Designing a nanobody against a TusA family sulfurtransferase

The target is a sulfurtransferase TusA family protein from Haematospirillum.

Target sequence: MNVYKKDHFIDIAGEVCPFTFVKIKILLDKVERGSTVRVRLSGADSIKNVPASVRSEGHLILSCHPENIGDPYGPHILTIEKQ

Starting nanobody, numbered sequentially rather than by an antibody scheme: DVQLQASGGGSVQAGGSLRLSCVASQNISNFLLLGWYRQVPGSQRERVALITQVEISYAGSVEGRFTISRDNAKNSIYLQMNNLKPEDSAVYYCRALISPTYWGQGTQVTVSS

In silico complex, binder last:
């Protein structure tokens, strides 16, 4: 078993639409099917819209939760499986 | 490593029901994804029903007829399949993802008219 995972990470918490999804889409197009991609994002619009856009492109949303449980309005970590 | 044991397949007439079970060798509470896929010979495995940490999703062809569920105390997931059609005939595989992904051995479902 390959314990080395194809984990990818991108931090877009400082970005605004449409650049948030564009950067995520570029990364998703580069990684292999089955890869896990984690995205750090913030702002109510991004937290709502980025998962929806990723889902509409056909990828799986595995989890999305605050990076810090004590800061429910802060940055979130979105976990995606490339399809 | 996680071992997954699938069961509950069989033969049934169209319109009938089956309940598939999948037992994991370890606690499933924190898995990123649990679910069922199916495969007919000559085709790729296709998604049937998934539980992720954010949602339950179904393939459009089974929505309203199939229900996925889990029982963490028994380390198990289930697929209740109602109103079965011949096109549901396939080998059904359970899947668990913690990193890496693990698959069950498959259970055959055959639906005859």
């Amino acid at each position: 078993m390959n314990v080395y995972k194809k984990d990818h990470f991108i931090d877009i918490a400082g970005e605004v639409c449409p650049f948030t999804f564009v950067k995520i889409k570029i990364l998703l197009d580069k990684v292999e099917r089955g890869s896990t991609v984690r995205v750090r994002l913030s702002g109510a619009d991004s937290i709502k819209n980025v998962p929806a856009s990723v889902r509409s492109e056909g990828h799986l949303i595995l989890s999305c939760h605050p990076e810090n449980i004590g800061d429910p309005y802060g940055p979130h970590i979105l976990t995606i499986e490339k399809q | 490593d996680v071992q997954l044991q699938a069961s509950g397949g069989g033969s049934v007439q169209a319109g009938g029901s089956l309940r598939l079970s999948c037992v994991a060798s370890q606690n499933i509470s924190n898995f990123l994804l649990l679910g069922w896929y199916r495969q007919v010979p000559g085709s790729q495995r296709e998604r049937v029903a998934l539980i992720t940490q954010v949602e339950i999703s179904y393939a459009g062809s089974v929505e309203g007829r199939f229900t996925i569920s889990r029982d963490n105390a028994k380390n198990s997931i289930y697929l209740q399949m109602n109103n079965l059609k011949p096109e549901d005939s396939a080998v059904y595989y359970c899947r668990a993802l913690i990193s890496p992904t693990y698959w069950g051995q498959g259970t055959q479902v055959t639906v005859s008219s």

All structures and effects on binding described here are computed estimates, and none has been tested by experiment.

Round 1. When introduced together into the starting binder, V54→M, E55→W and P100→F are predicted to impair binding. In the template, CDR2's V54 rests against target I61 and S63, E55 forms a salt bridge with target R55, and P100 in CDR3 has no stable contact. The variant cannot be placed reliably on the target. Added bulk and the loss of a charge pair are both plausible causes, but no single substitution can be blamed.

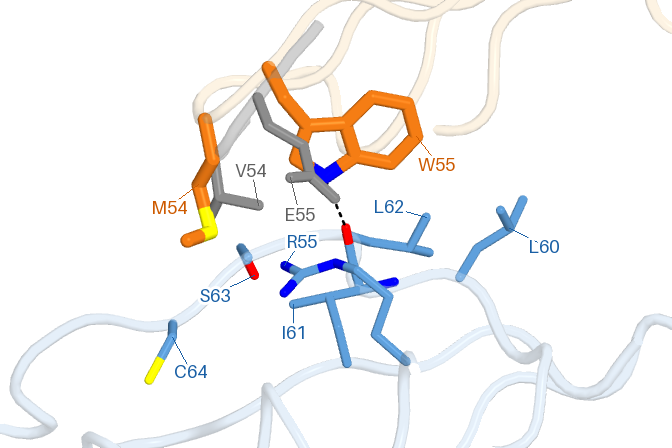
V54→M and E55→W near target R55 and L60 to C64, with old side chains in gray, new ones in orange and target residues in blue. The close-ups each come from a single predicted structure, whose polar contacts are dashed; the text counts only contacts that most of the models share.

Round 2. Where L97→K is made in CDR3, the binder's predicted affinity climbs. The leucine simply lies against target L62. Lysine keeps that contact while adding a hydrogen bond to target T36 and a salt bridge with target E81. Its long hydrocarbon stem can stand in for leucine while its charged tip reaches polar partners, which probably explains the gain. K97 joins the template.

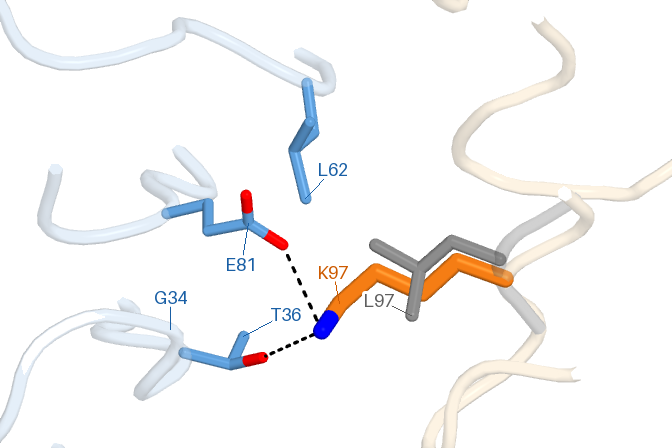
L97→K with target G34, T36, L62 and E81.

Round 3. Predicted binding after L33→V in CDR1 is reduced. Both side chains touch target L62, but valine is shorter and may fill the space less well. Effects also appear elsewhere: binder T52 gains contact with target L60, while binder K97 loses its hydrogen bond to target T36. The template keeps L33.

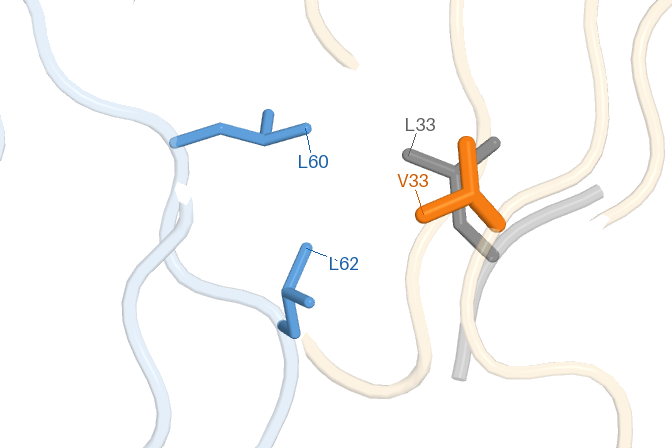
L33→V beside target L60 and L62.

Round 4. With K97→N, the resulting nanobody is expected to be a far looser binder than the template. The lysine engages target T36, L62 and E81, whereas the asparagine variant has no dependable modeled pose. Asparagine is short and neutral, so it likely supplies neither the nonpolar stem that leucine and lysine offer nor the charge that pairs with the glutamate.

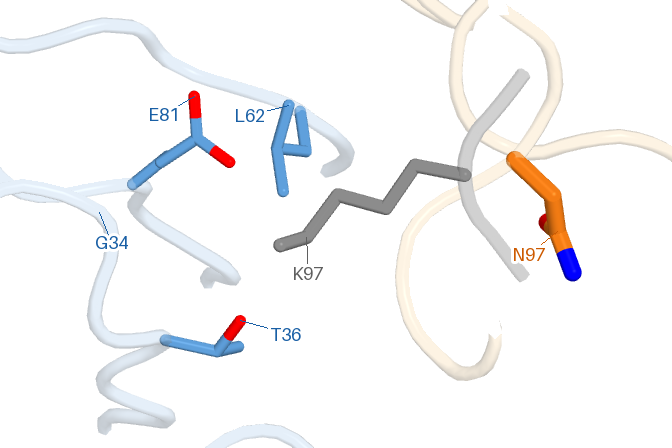
K97→N with target G34, T36, L62 and E81.

Round 5. R95→K in CDR3 gives what the model rates a poorer binder than the template. Either residue forms a salt bridge with target E81, so the contacts alone do not explain the drop. Arginine's longer reach and broad guanidinium group may suit this carboxylate better. Conserving a charge does not necessarily conserve the quality of an interaction.

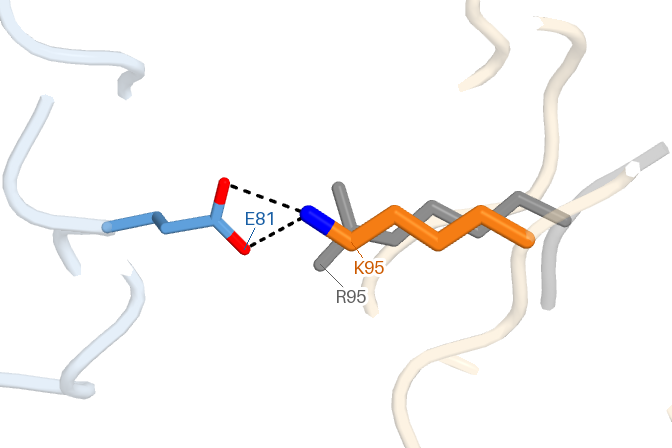
R95→K opposite target E81.

Round 6. In this model, L32→T, R95→Y and S99→F together appear to leave the binder much worse at binding the target. Beforehand, CDR1's L32 leans on target L62, R95 pairs with target E81, and CDR3's S99 only grazes target D7 and T36. Afterward, no trustworthy pose emerges. Tyrosine cannot replace the salt bridge and threonine offers less nonpolar surface than leucine, but these possible costs cannot be separated from the effect of the phenylalanine.

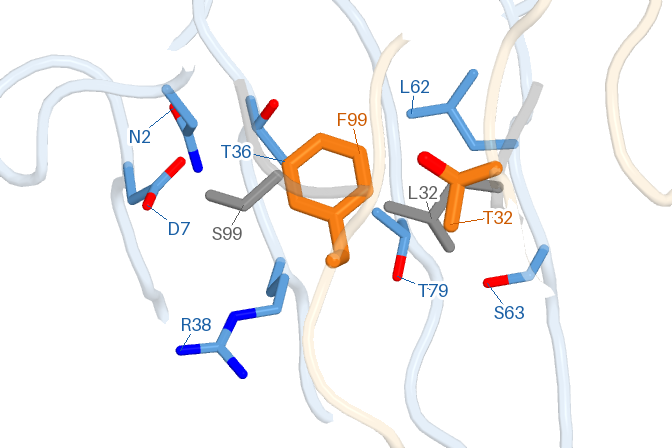
L32→T and S99→F near target residues including D7, T36, L62 and S63.

Round 7. When introduced into CDR1, N30→D has essentially no predicted effect on binding. Neither asparagine nor aspartate makes lasting contact with the target, so the new charge presumably has nothing to attract or repel. The template retains N30.

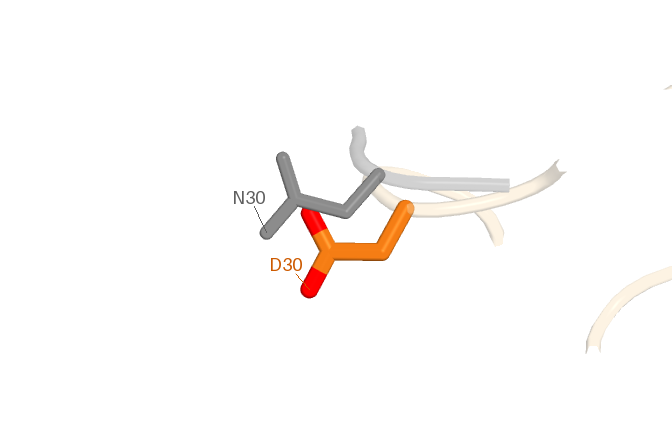
N30→D, with no target residue close enough to be drawn.

Round 8. Where E55→Y is made in CDR2, computed affinity rises. The glutamate's salt bridge with target R55 disappears, but tyrosine lies against that arginine and target I61, and hydrogen-bonds to the I61 backbone. Binder T52 also gains packing against target I61. A broad ring with a hydrogen-bonding tip seems to be worth more here than a charge pair, which must compete with water. Y55 is carried forward.

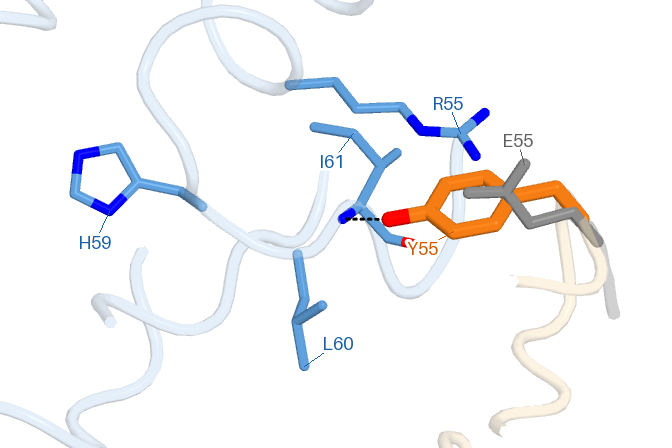
E55→Y with target R55, H59, L60 and I61.

Round 9. Modeled binding after Y58→R in CDR2 is about unchanged. Although this position is close in sequence to binder Y55, neither side chain engages the target consistently. That likely explains why so different a residue is tolerated. The template keeps Y58.

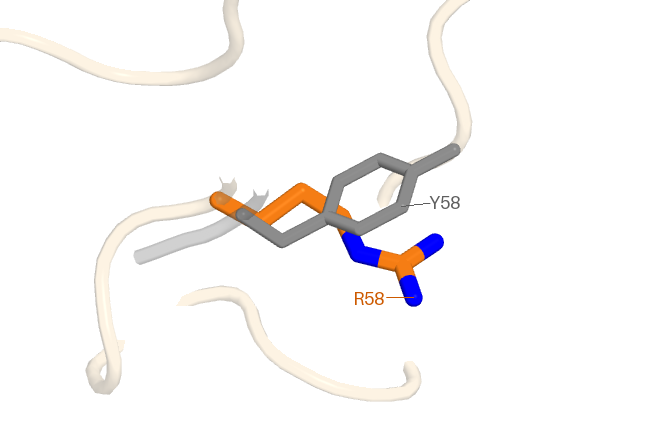
Y58→R, with no target residue near enough to be shown.

Round 10. The substitution under evaluation is L50→F in CDR2, and the result is predicted to bind more loosely than the template. Leucine and phenylalanine both sit against target L60, and the larger residue gains no new partner. The contacts leave the loss unexplained, though a rigid ring may fit this spot less comfortably than a branched chain.

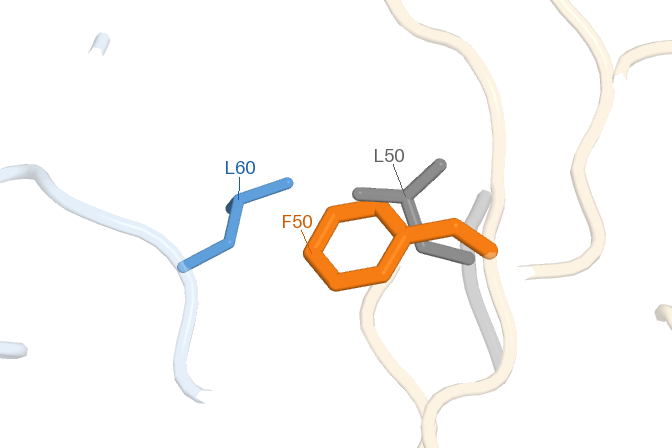
L50→F against target L60.

Round 11. Y55→N yields a binder that is likely, by prediction, poorer than the template. Asparagine only brushes target R55 and gives up the tyrosine's packing and backbone hydrogen bond at target I61. Binder T52 loses its packing on that isoleucine too. New hydrogen bonds, from binder K97 to the target G34 backbone and from binder S99 to target D7, apparently do not make up for the missing ring.

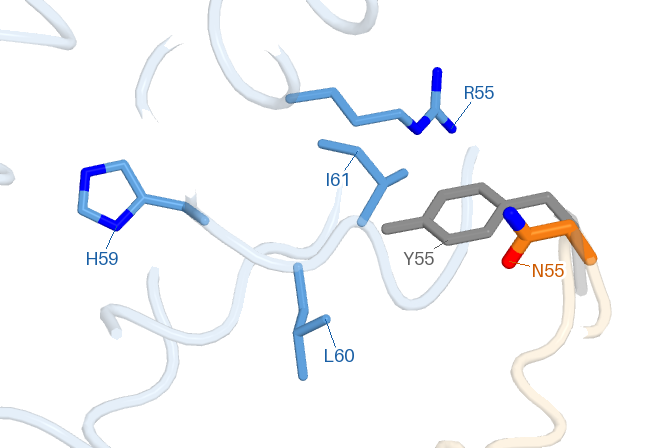
Y55→N with target R55, H59, L60 and I61.

Round 12. In this model, T52→Y in CDR2 appears to make the nanobody far worse at binding. The threonine hydrogen-bonds to the backbone of target I61 and nestles against target I61 and L62. With tyrosine, the complex has no convincing arrangement. A small residue this close to the target's main chain probably occupies a space that cannot take an aromatic ring.

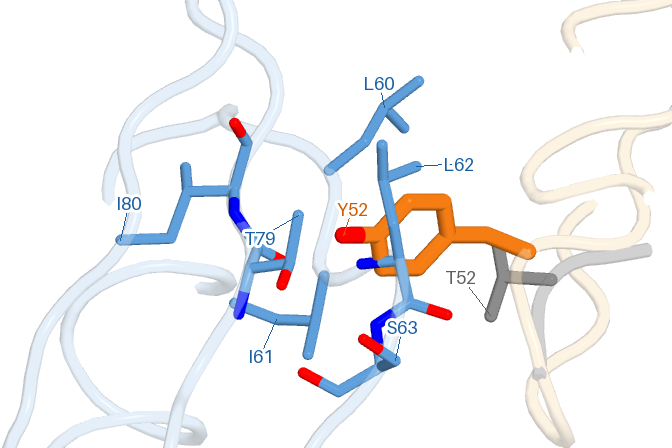
T52→Y, with the variant laid onto the earlier design's pose, near target L60 to S63, T79 and I80.

Round 13. When introduced together, S57→D in CDR2 and I98→R and S99→N in CDR3 are predicted to improve binding greatly. Binder S57 hardly reaches target R55, whereas aspartate forms a salt bridge with it. Binder position 98 has no persistent contact before or after, and position 99 goes from none to a faint touch on target D7. The salt bridge is the most visible explanation, but D57 is not tested alone, so the gain belongs to the set. All three enter the template.

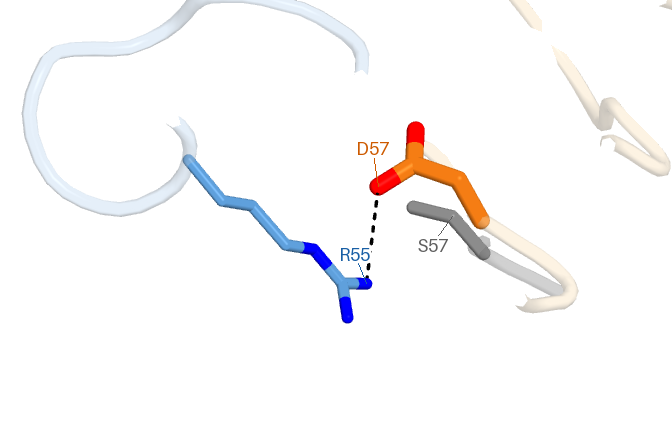
S57→D beside target R55.

Round 14. Where L33→R is made, predicted affinity falls sharply. The leucine contacts target L62, while arginine touches target L60 as well and forms a salt bridge with target E81. However, binder R95 loses its own bridge to that glutamate, and binder K97, now packing against it, loses its hydrogen bond to target T36. The added positive charge seems to compete with an arrangement that already serves this site. Always check what a new contact displaces.

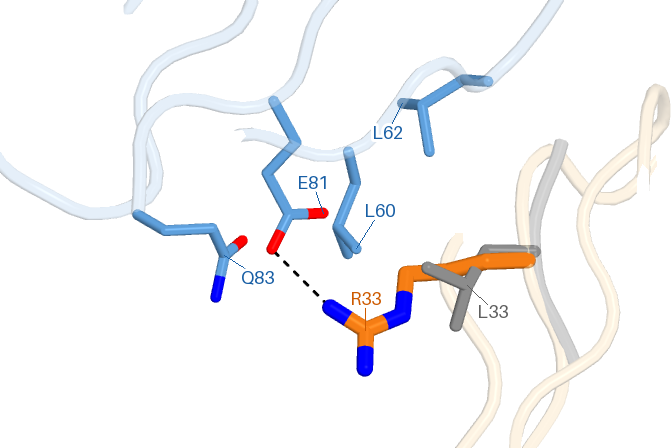
L33→R with target L60, L62, E81 and Q83.

Round 15. Computed binding after L32→S in CDR1 is weakened. Serine still touches target L62, so no contact disappears outright. A small polar side chain probably covers that hydrophobic residue less effectively than leucine does, and the template keeps L32.

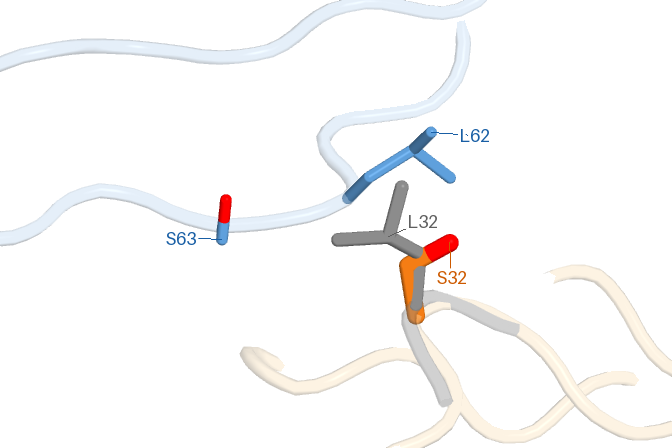
L32→S near target L62 and S63.

Round 16. With Y55→E, which restores the starting residue, the nanobody is expected to be a looser binder than the template. Glutamate lies against target R55 and forms a salt bridge with it, but the tyrosine's packing and hydrogen bond at target I61 are gone. Binder D57 also loses its bridge to the arginine. The acids appear to compete for one partner, whereas tyrosine and aspartate can engage it in complementary ways.

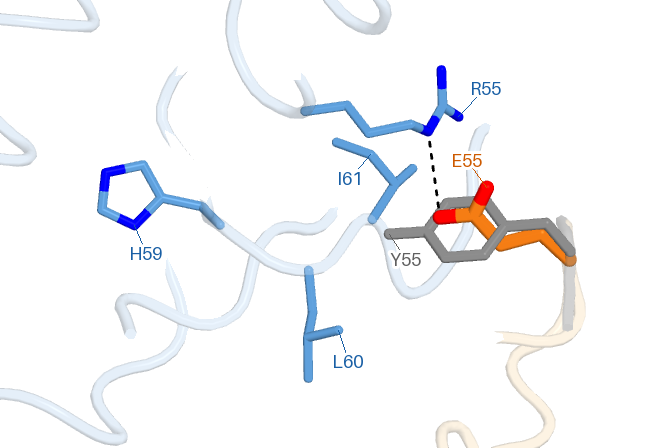
Y55→E with target R55, H59, L60 and I61.

The best design overall is the template from round 13, carrying E55→Y, S57→D, L97→K, I98→R and S99→N. It is predicted to bind far better than the starting nanobody, and its interface is modeled with confidence.

Final sequence: DVQLQASGGGSVQAGGSLRLSCVASQNISNFLLLGWYRQVPGSQRERVALITQVYIDYAGSVEGRFTISRDNAKNSIYLQMNNLKPEDSAVYYCRAKRNPTYWGQGTQVTVSS

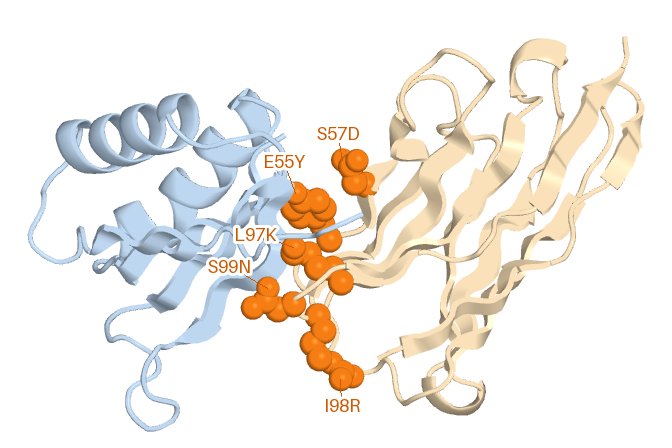
The whole final complex, with the target in pale blue, the binder in pale orange and side chains that differ from the start as orange spheres.

The predictions favor a binder that fits closely along the target strand from L60 to S63. Binder L32 and L33 cover target L62, and binder L50 meets target L60, with leucine preferred over every alternative tried. The small binder T52 hydrogen-bonds to the target I61 backbone, Q53 pairs backbone to backbone with target L62, and V54 rests on target I61 and S63. Framework Q44 adds a hydrogen bond to target R33, though its contribution is untested.

Around this core, the predictions favor arginine at binder position 95 and lysine at 97 for target E81, with the lysine also reaching target T36 and L62. Target R55 is best served by tyrosine at binder position 55, accompanied in the best design by aspartate at 57. Binder positions 30 and 58 appear indifferent to the changes tried. The models argue against aromatic bulk at binder positions 50 and 52, shorter side chains at 32, 33, 55 and 97, and extra charges that compete for a target residue already paired.